Changing a minibinder against a phage head-tail connector protein

The target was a phage gp6-like head-tail connector protein, of a family that helps join a phage's head to its tail.

Target sequence, possibly a single domain: MKVSELTLPVIANYCRIMDDDVSDSENLSLEAMKIAAISYARSYTGLSDLEMERHEDITIAILTLIADMYDNRSMIVDKNNVNRTAEIILSMHAKNLLPGGASDGN

The site lay along a helical stretch of the target and its neighbouring loops. The binder had 70 residues and addressed the site with two helices.

Starting binder sequence: QESEDRRERLRKAIFRKFFKEFQENARPLFEAFEEEQRKNENGGELSEDEKKLIKFYNSMKEAYEELEKQ

The predicted pose of the binder on its target:
């Protein structure tokens, strides 16, 4: 499954929203979490959306982040969170995490 | 040790970049959040889903503000 195929019903199913109708407000929450997870993956890897489409494991990392945000209603900031799977996947694709490459002129 | 310190600084930089990108990409949703918050502060009743949405937004904002204290 590709990042572009992440529809709200797909995300809701992954977050275990199975017994309730998804309200307009809950759809807004899922959309915000989707935007946040995709933004995080893009910022972590330095990849374009097109490049992320080529790696279906990035889609799994994004879904894992969304599920964590949905369950916790909070942000993953550091290693305190249990989302090692998402970080492992994203680090395997990161273009800009090299020590020399991380110094962006400042 | 130094490797871990460098990774931690990188994670902070990634989070700052992420949060700015998130705010811009979610601008229509943020505007909807603020409008619902304004209505509710004036005595409107929030649904449980709206409360969860506000909690998520505030959690993200607090995480960003905590990083900026450094």
């Amino acid at each position: 499954m590709k990042v572009s195929e992440l529809t709200l019903p797909v995300i809701a199913n992954y977050c275990r929203i199975m017994d309730d109708d998804v309200s307009d407000s809950e759809n807004l929450s899922l959309e915000a979490m989707k935007i946040a997870a995709i933004s995080y993956a893009r910022s972590y890897t330095g990849l374009s959306d097109l490049e992320m489409e080529r790696h279906e494991d990035i889609t799994i990392a994004i879904l894992t982040l969304i599920a964590d945000m949905y369950d916790n209603r909070s942000m993953i900031v550091d290693k305190n969170n249990v989302n090692r799977t998402a970080e492992i996947i994203l680090s395997m694709h990161a273009k800009n995490l090299l020590p020399g490459g991380a110094s962006d002129g400042n | 040790q130094e490797s871990e310190d460098r990774r931690e600084r990188l994670r902070k930089a990634i989070f700052r970049k992420f949060f700015k990108e998130f705010q811009e990409n979610a601008r229509p949703l943020f505007e909807a959040f603020e409008e619902e918050q304004r209505k509710n502060e004036n005595g409107g009743e929030l649904s449980e889903d709206e409360k969860k949405l506000i909690k998520f937004y505030n959690s993200m904002k607090e995480a960003y503000e905590e990083l900026e204290k450094q």

All structures and binding outcomes here were computed, and none was checked by experiment. Each mutant was made from the best design so far, called the parent. Residues belong to the binder unless marked as the target's.

The first mutant combined F22V, E50L and K52Y. In helix 1, F22 had rested against target A32, I35 and A36. In helix 2, E50 had grazed target S25, and K52 had lain against the like-charged target R73. The prediction came out worse than the parent's. No reliable pose emerged. Valine may have been too short to replace the ring, but the effects of the changes could not be separated.

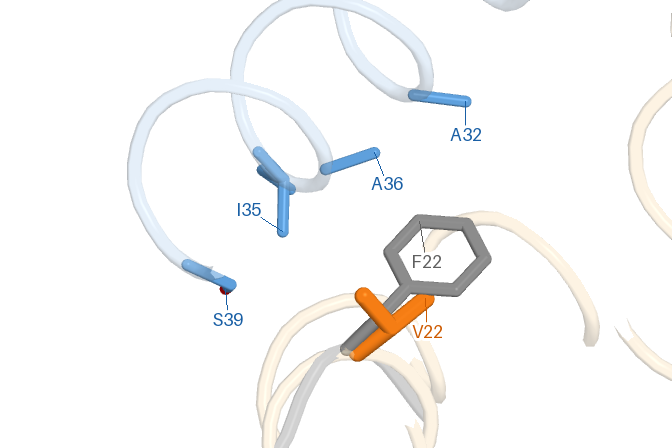
F22V is shown with the old side chain in gray, the new one in orange, and target A32, I35, A36 and S39 in blue. Only one of the repeated predictions is pictured each time, with dashes for its possible hydrogen bonds; some don't hold up in repeat predictions, and the text doesn't count them.

L10W, I14W and K17E all fell in helix 1, where L10 had touched target L97, I14 target S43 and Y44, and K17 target S43. Predicted binding after these changes was far weaker. The binder could not be placed with confidence, perhaps because the bulky tryptophans crowded this face of the helix.

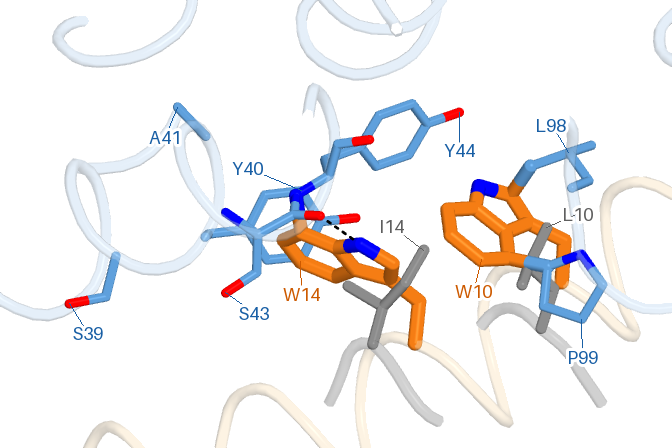
I14W and L10W are shown near target Y40, S43, Y44 and L98.

Next came E8M, F22M and S59A. E8 had lacked a steady partner, F22 had covered target A32, I35 and A36, and S59 in helix 2 had touched target S74 and hydrogen-bonded to the backbone of target M75. Following these changes, the binder was predicted to hold the target far less tightly. Its pose was uncertain, and losing either the ring or the hydrogen bond could have contributed.

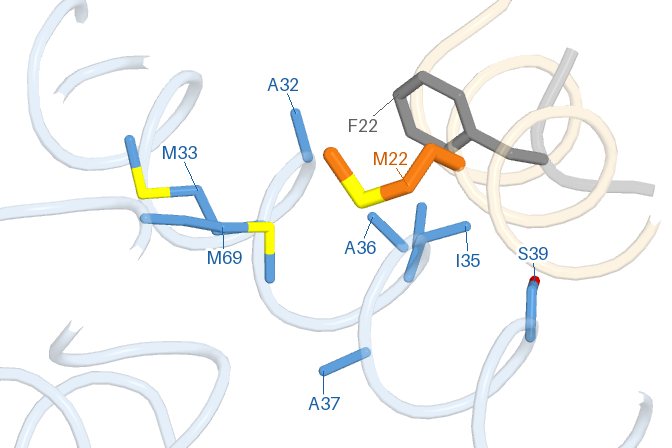
F22M is overlaid on the parent's pose beside target A32, I35 and A36.

F22A and F56L removed an aromatic ring from each helix. F22 had met target A32, I35 and A36, and F56 target A32, M33, M69 and R73. This mutant was expected to bind much more weakly than the parent. It gave no dependable contacts, but both rings had converged on target A32, and smaller side chains probably left that nonpolar patch poorly covered.

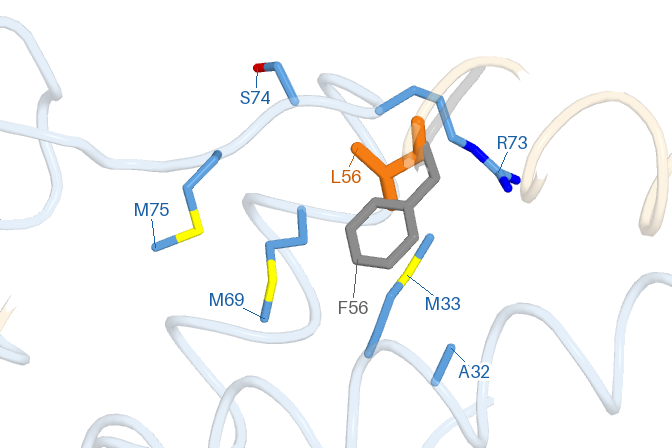
F56L is overlaid on the parent's pose among target A32, M33, M69 and R73.

Another mutant carried R6Q, F18V and L53Y. R6 had made no lasting contact, F18 in helix 1 had sat among target A36, S39, Y40 and M75, and L53 in helix 2 had leaned on target L28 and S29. Computationally, it bound unfavorably compared with the parent. With no trustworthy pose, too little bulk at 18 and too much at 53 both remained possible causes.

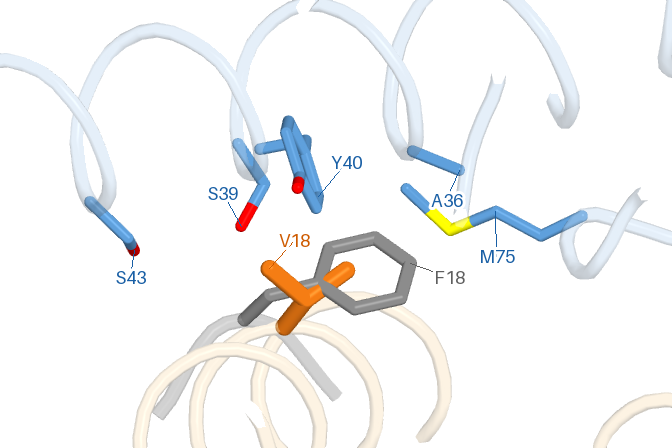
F18V is shown with target A36, S39, Y40 and M75.

E21H was a single change in helix 1. E21 had formed a salt bridge with target R42 and a hydrogen bond to target S43. Set against the parent, the computed result was far worse. The new contacts were unresolved, but histidine is mostly uncharged at neutral pH, so the likely cost was the lost pairing with the arginine.

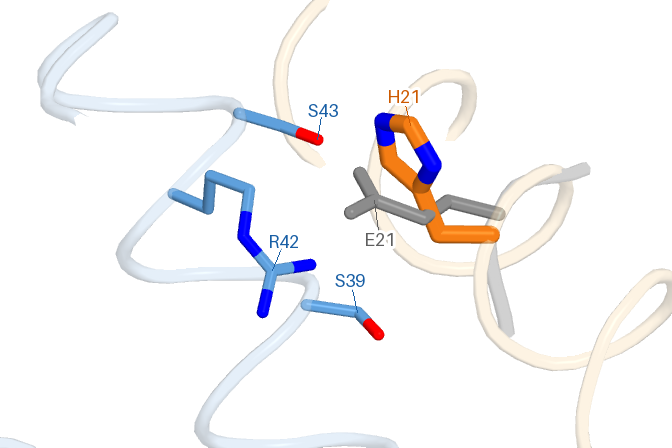
E21H is overlaid on the parent's pose near target S39, R42 and S43.

F18H, F22M and D49Y came together. The two rings had flanked target A36, while D49 in helix 2 had hydrogen-bonded to target S23 and touched target S25 and the like-charged E26. Modelled binding was far weaker afterwards, and no clear arrangement was found. A polar histidine may have suited the largely nonpolar surroundings of 18 poorly, although either companion change could have mattered.

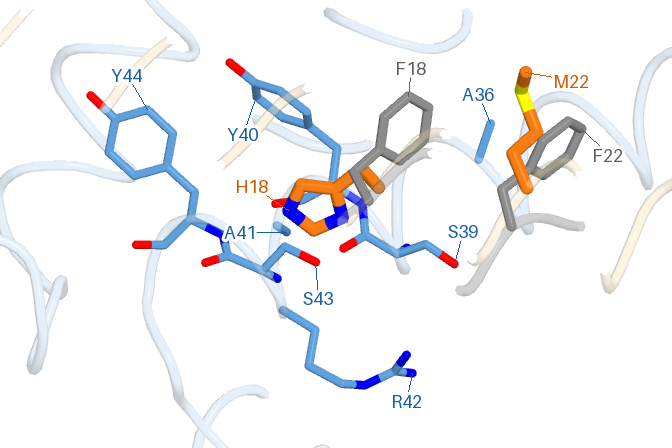
F18H and F22M are overlaid on the parent's pose by target A36, S39, Y40 and S43.

F18W alone enlarged the ring that had lain among target A36, S39, Y40 and M75. With this change, the binder was predicted to bind less tightly. Its placement was unreliable, but the result suggested limited room for a larger rigid side chain.

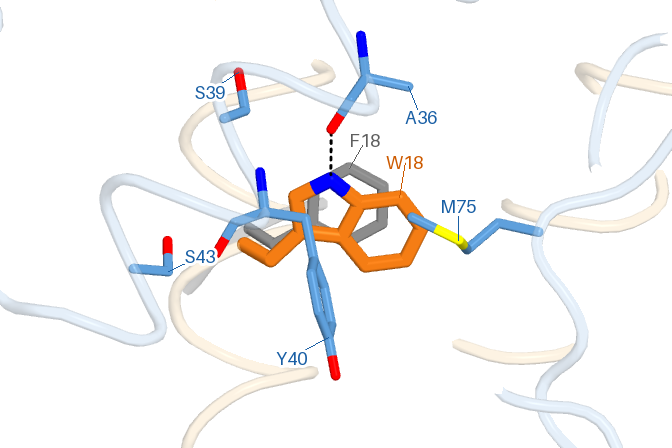
F18W is shown with target A36, S39, Y40, S43 and M75.

F18D and L53T replaced the same ring and the leucine that had touched target L28 and S29. The expectation for this mutant was much weaker binding than the parent's. No convincing pose formed. Burying a carboxylate is costly, which offered one explanation, and reduced nonpolar contact at 53 offered another.

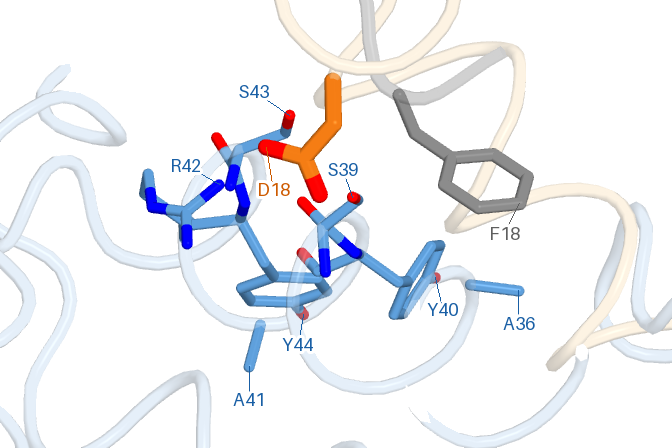
F18D is overlaid on the parent's pose beside target A36, S39, Y40 and S43.

I14K altered the helix 1 residue that had pressed against target S43 and Y44. In the computation, it bound very unfavorably relative to the parent. The pose was again doubtful. Presumably a charged lysine could not stand in for a compact hydrophobic group against the tyrosine ring.

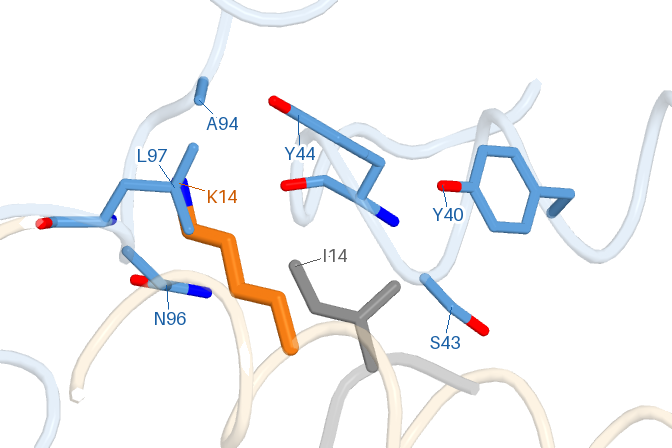
I14K is overlaid on the parent's pose near target Y40, S43 and Y44.

R11H and F18M were paired in helix 1. R11 had touched target K79 and formed a salt bridge with target E87, and F18 had met target A36, S39, Y40 and M75. The prediction was better than the parent's, and this mutant replaced the starting design as parent. H11 hydrogen-bonded to target Y40 and lay against both it and target K79. M18 touched target S39, Y40 and I76, with a backbone hydrogen bond to target S43. R7 took over the bridge to target E87, while F56 lost touch with target A32. Flexible, nonpolar methionine may have let the helix settle around the tyrosine, but neither change was tested alone.

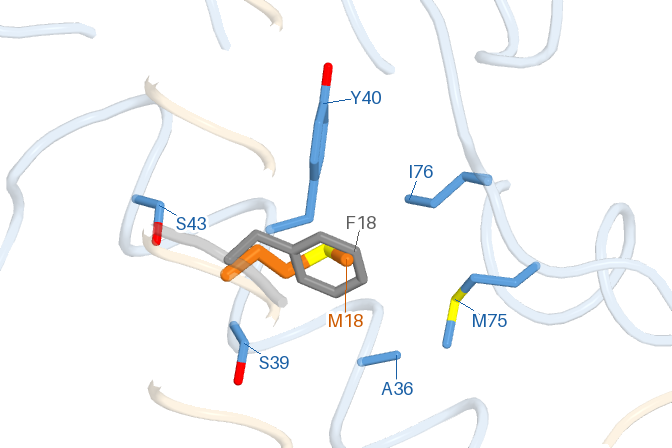
F18M is shown among target S39, Y40, S43, M75 and I76.

R6E reversed a charge early in helix 1, where R6 had no steady partner. Predicted binding stayed about the same, and the change was not kept. E6 made no stable contact either, which probably explained the indifference.

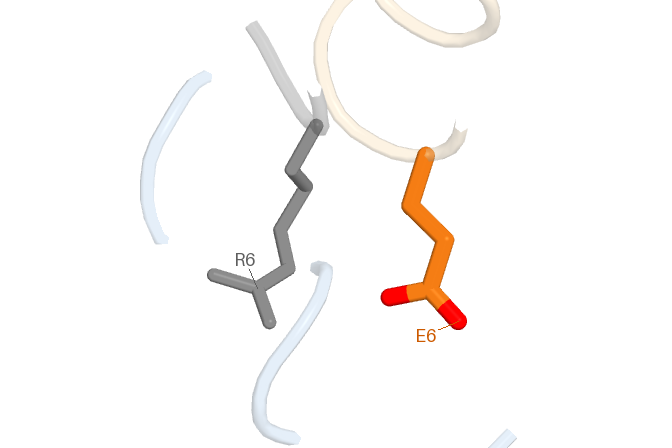
R6E is shown with the parent overlaid on the new pose and no target residue close enough to draw.

R7Y and E8R changed the adjacent positions. Both old residues had touched target K79, and R7 had held the salt bridge to target E87. Following these changes, the binder was predicted to bind less tightly. Y7 only brushed target E87, R8 found no steady partner, and the bridge from E4 to target K79 disappeared. Poorer charge matching at this end of the helix was the likely reason.

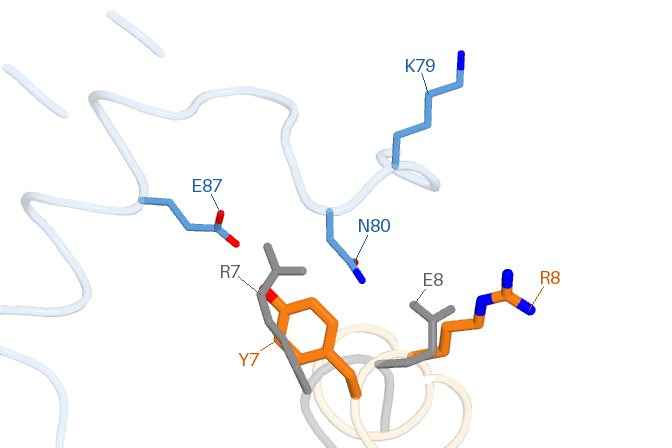
R7Y and E8R are shown with target K79, N80 and E87.

D49I replaced an aspartate that had hydrogen-bonded to target S23 and lain against the like-charged target E26. This mutant was expected to bind more weakly than the parent. I49 touched target S25 and E26 without the hydrogen bond, and the distant E4 and R7 lost their contacts with target K79. Keeping a polar group by this loop seemed to matter more than relieving the repulsion.

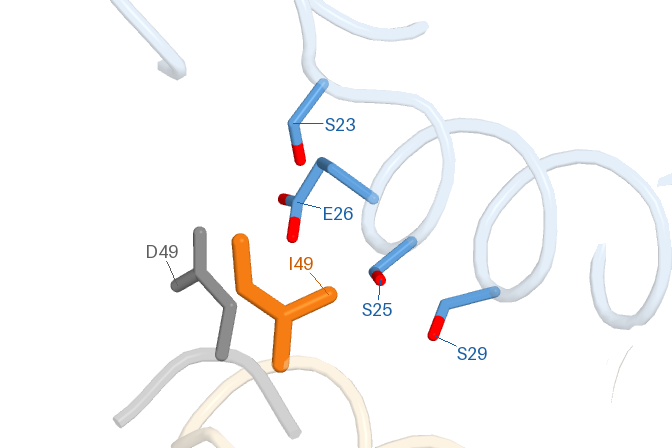
D49I is shown beside target S23, S25, E26 and S29.

E50Y changed the next residue of helix 2, which had only skimmed target S25. Computationally, it bound favorably compared with the parent, and it was carried forward. Y50 lay against target L28. H11, F15 and M18 all gained contact with target M75, although E4 and H11 let go of target K79, and K17 of target S43. The ring plausibly helped by covering the leucine and shifting the binder toward more nonpolar contact.

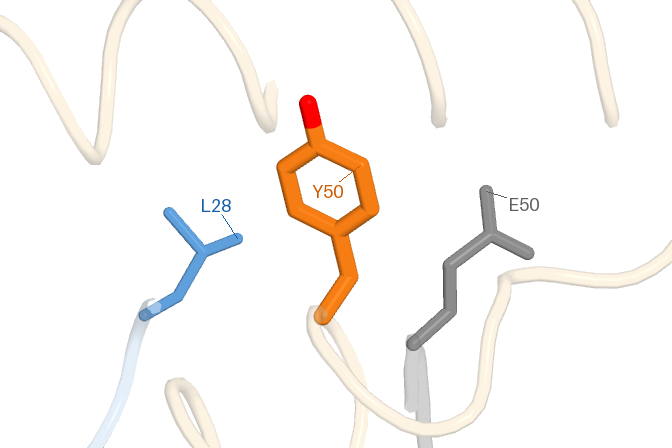
E50Y is shown near target L28, with the parent overlaid on the new pose.

E21G, K52R and M60L followed. In the parent, E21 touched target S39 and bridged to target R42, K52 hydrogen-bonded to target S25 and bridged to target E26, and M60 in helix 2 rested on target S74 and M75. The computed comparison came out worse. R52 kept those polar links but came near the like-charged target R73. G21 scarcely reached target S39, L60 only grazed target A36 and M75, and H11 no longer lay against target Y40 or M75. Losing the bridge at 21 was a plausible cause, consistent with E21H, but was not isolated here.

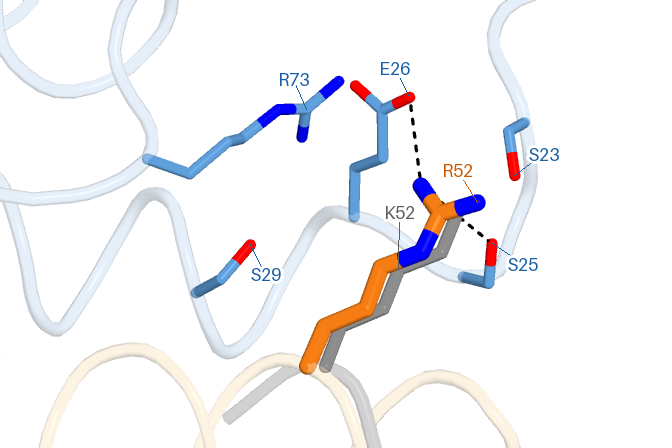
K52R is shown with target S25, E26 and R73.

N25L, K52R and F56Y spanned both helices. N25 had lightly touched target I35, S39 and R42, K52 had engaged target S25 and E26, and F56 had sat among target A32, M33, M69, R73 and S74. Predicted binding after these changes was far weaker. L25 met target I35, but R52 lost the lysine's partners and Y56 lay on target S74 and M75 instead. The added hydroxyl may have driven the ring off its nonpolar patch, though the other changes could have shared the blame.

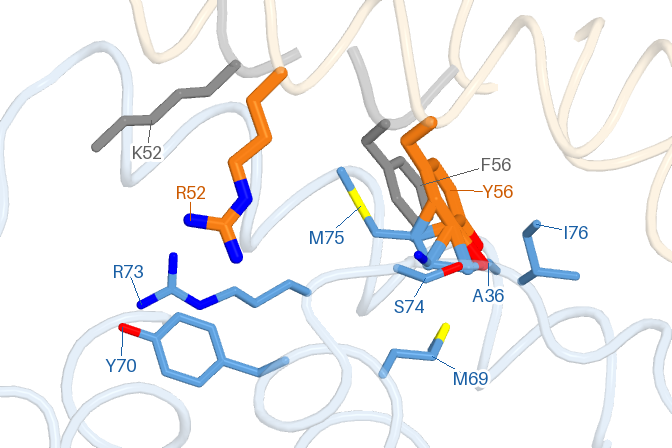
F56Y and K52R are shown near target M69, R73, S74 and M75.

E2M, R6E and N25D were made together. E2, in the opening loop, had no steady contact, R6 had just reached target A102, and N25 had brushed target I35, S39 and R42. This mutant was expected to bind more tightly than the parent, and all three changes were kept. D25 lay against target I35 and formed a salt bridge with target R42, and E4 gained one with target R84. M2 and E6 made no lasting contacts. Since R6E alone had been neutral in an earlier parent, N25D was the likeliest contributor, though this remained an inference.

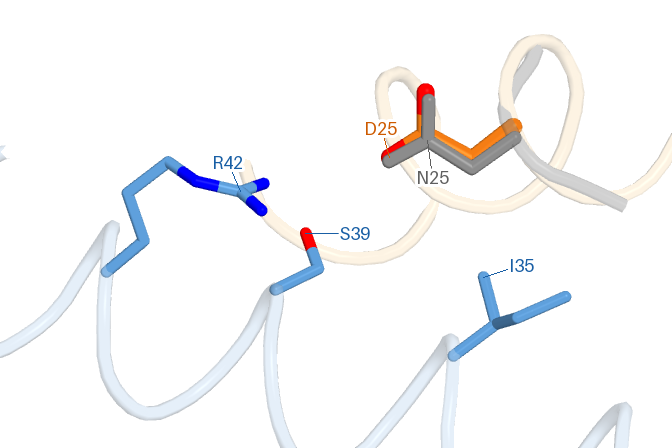
N25D is shown with target I35, S39 and R42.

That mutant was the best design overall. It carried E2M, R6E, R11H, F18M, N25D and E50Y, and its predicted binding was far better than the start's, with a confidently modelled interface.

Final binder sequence: QMSEDERERLHKAIFRKMFKEFQEDARPLFEAFEEEQRKNENGGELSEDYKKLIKFYNSMKEAYEELEKQ

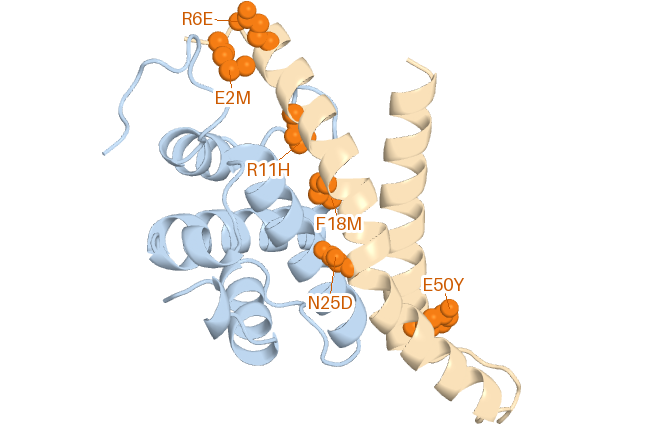
The whole final complex is shown with the target in pale blue, the binder in pale orange, and side chains that differ from the start as orange spheres.

Overall, the predictions favored a nonpolar core made of I14, M18, F22 and F56, facing the target's helix from A32 to Y44 and its M69 and M75. Methionine at 18 was favored together with histidine at 11, which hydrogen-bonded to target Y40. Phenylalanine appeared to suit 22 and 56, although those positions were only changed in combination. Tyrosine was favored at 50, but its contact with target L28 did not persist in the final model, leaving its role uncertain.

Around that core, the predictions favored matched charges: acids at 21 and 25 for target R42, arginine at 7 for target E87, and lysine at 52 for target E26, along with a hydrogen-bonding residue at 49. The clearest things to avoid, each predicted to weaken binding on its own, were lysine at 14, tryptophan at 18, histidine in place of the acid at 21, and isoleucine at 49.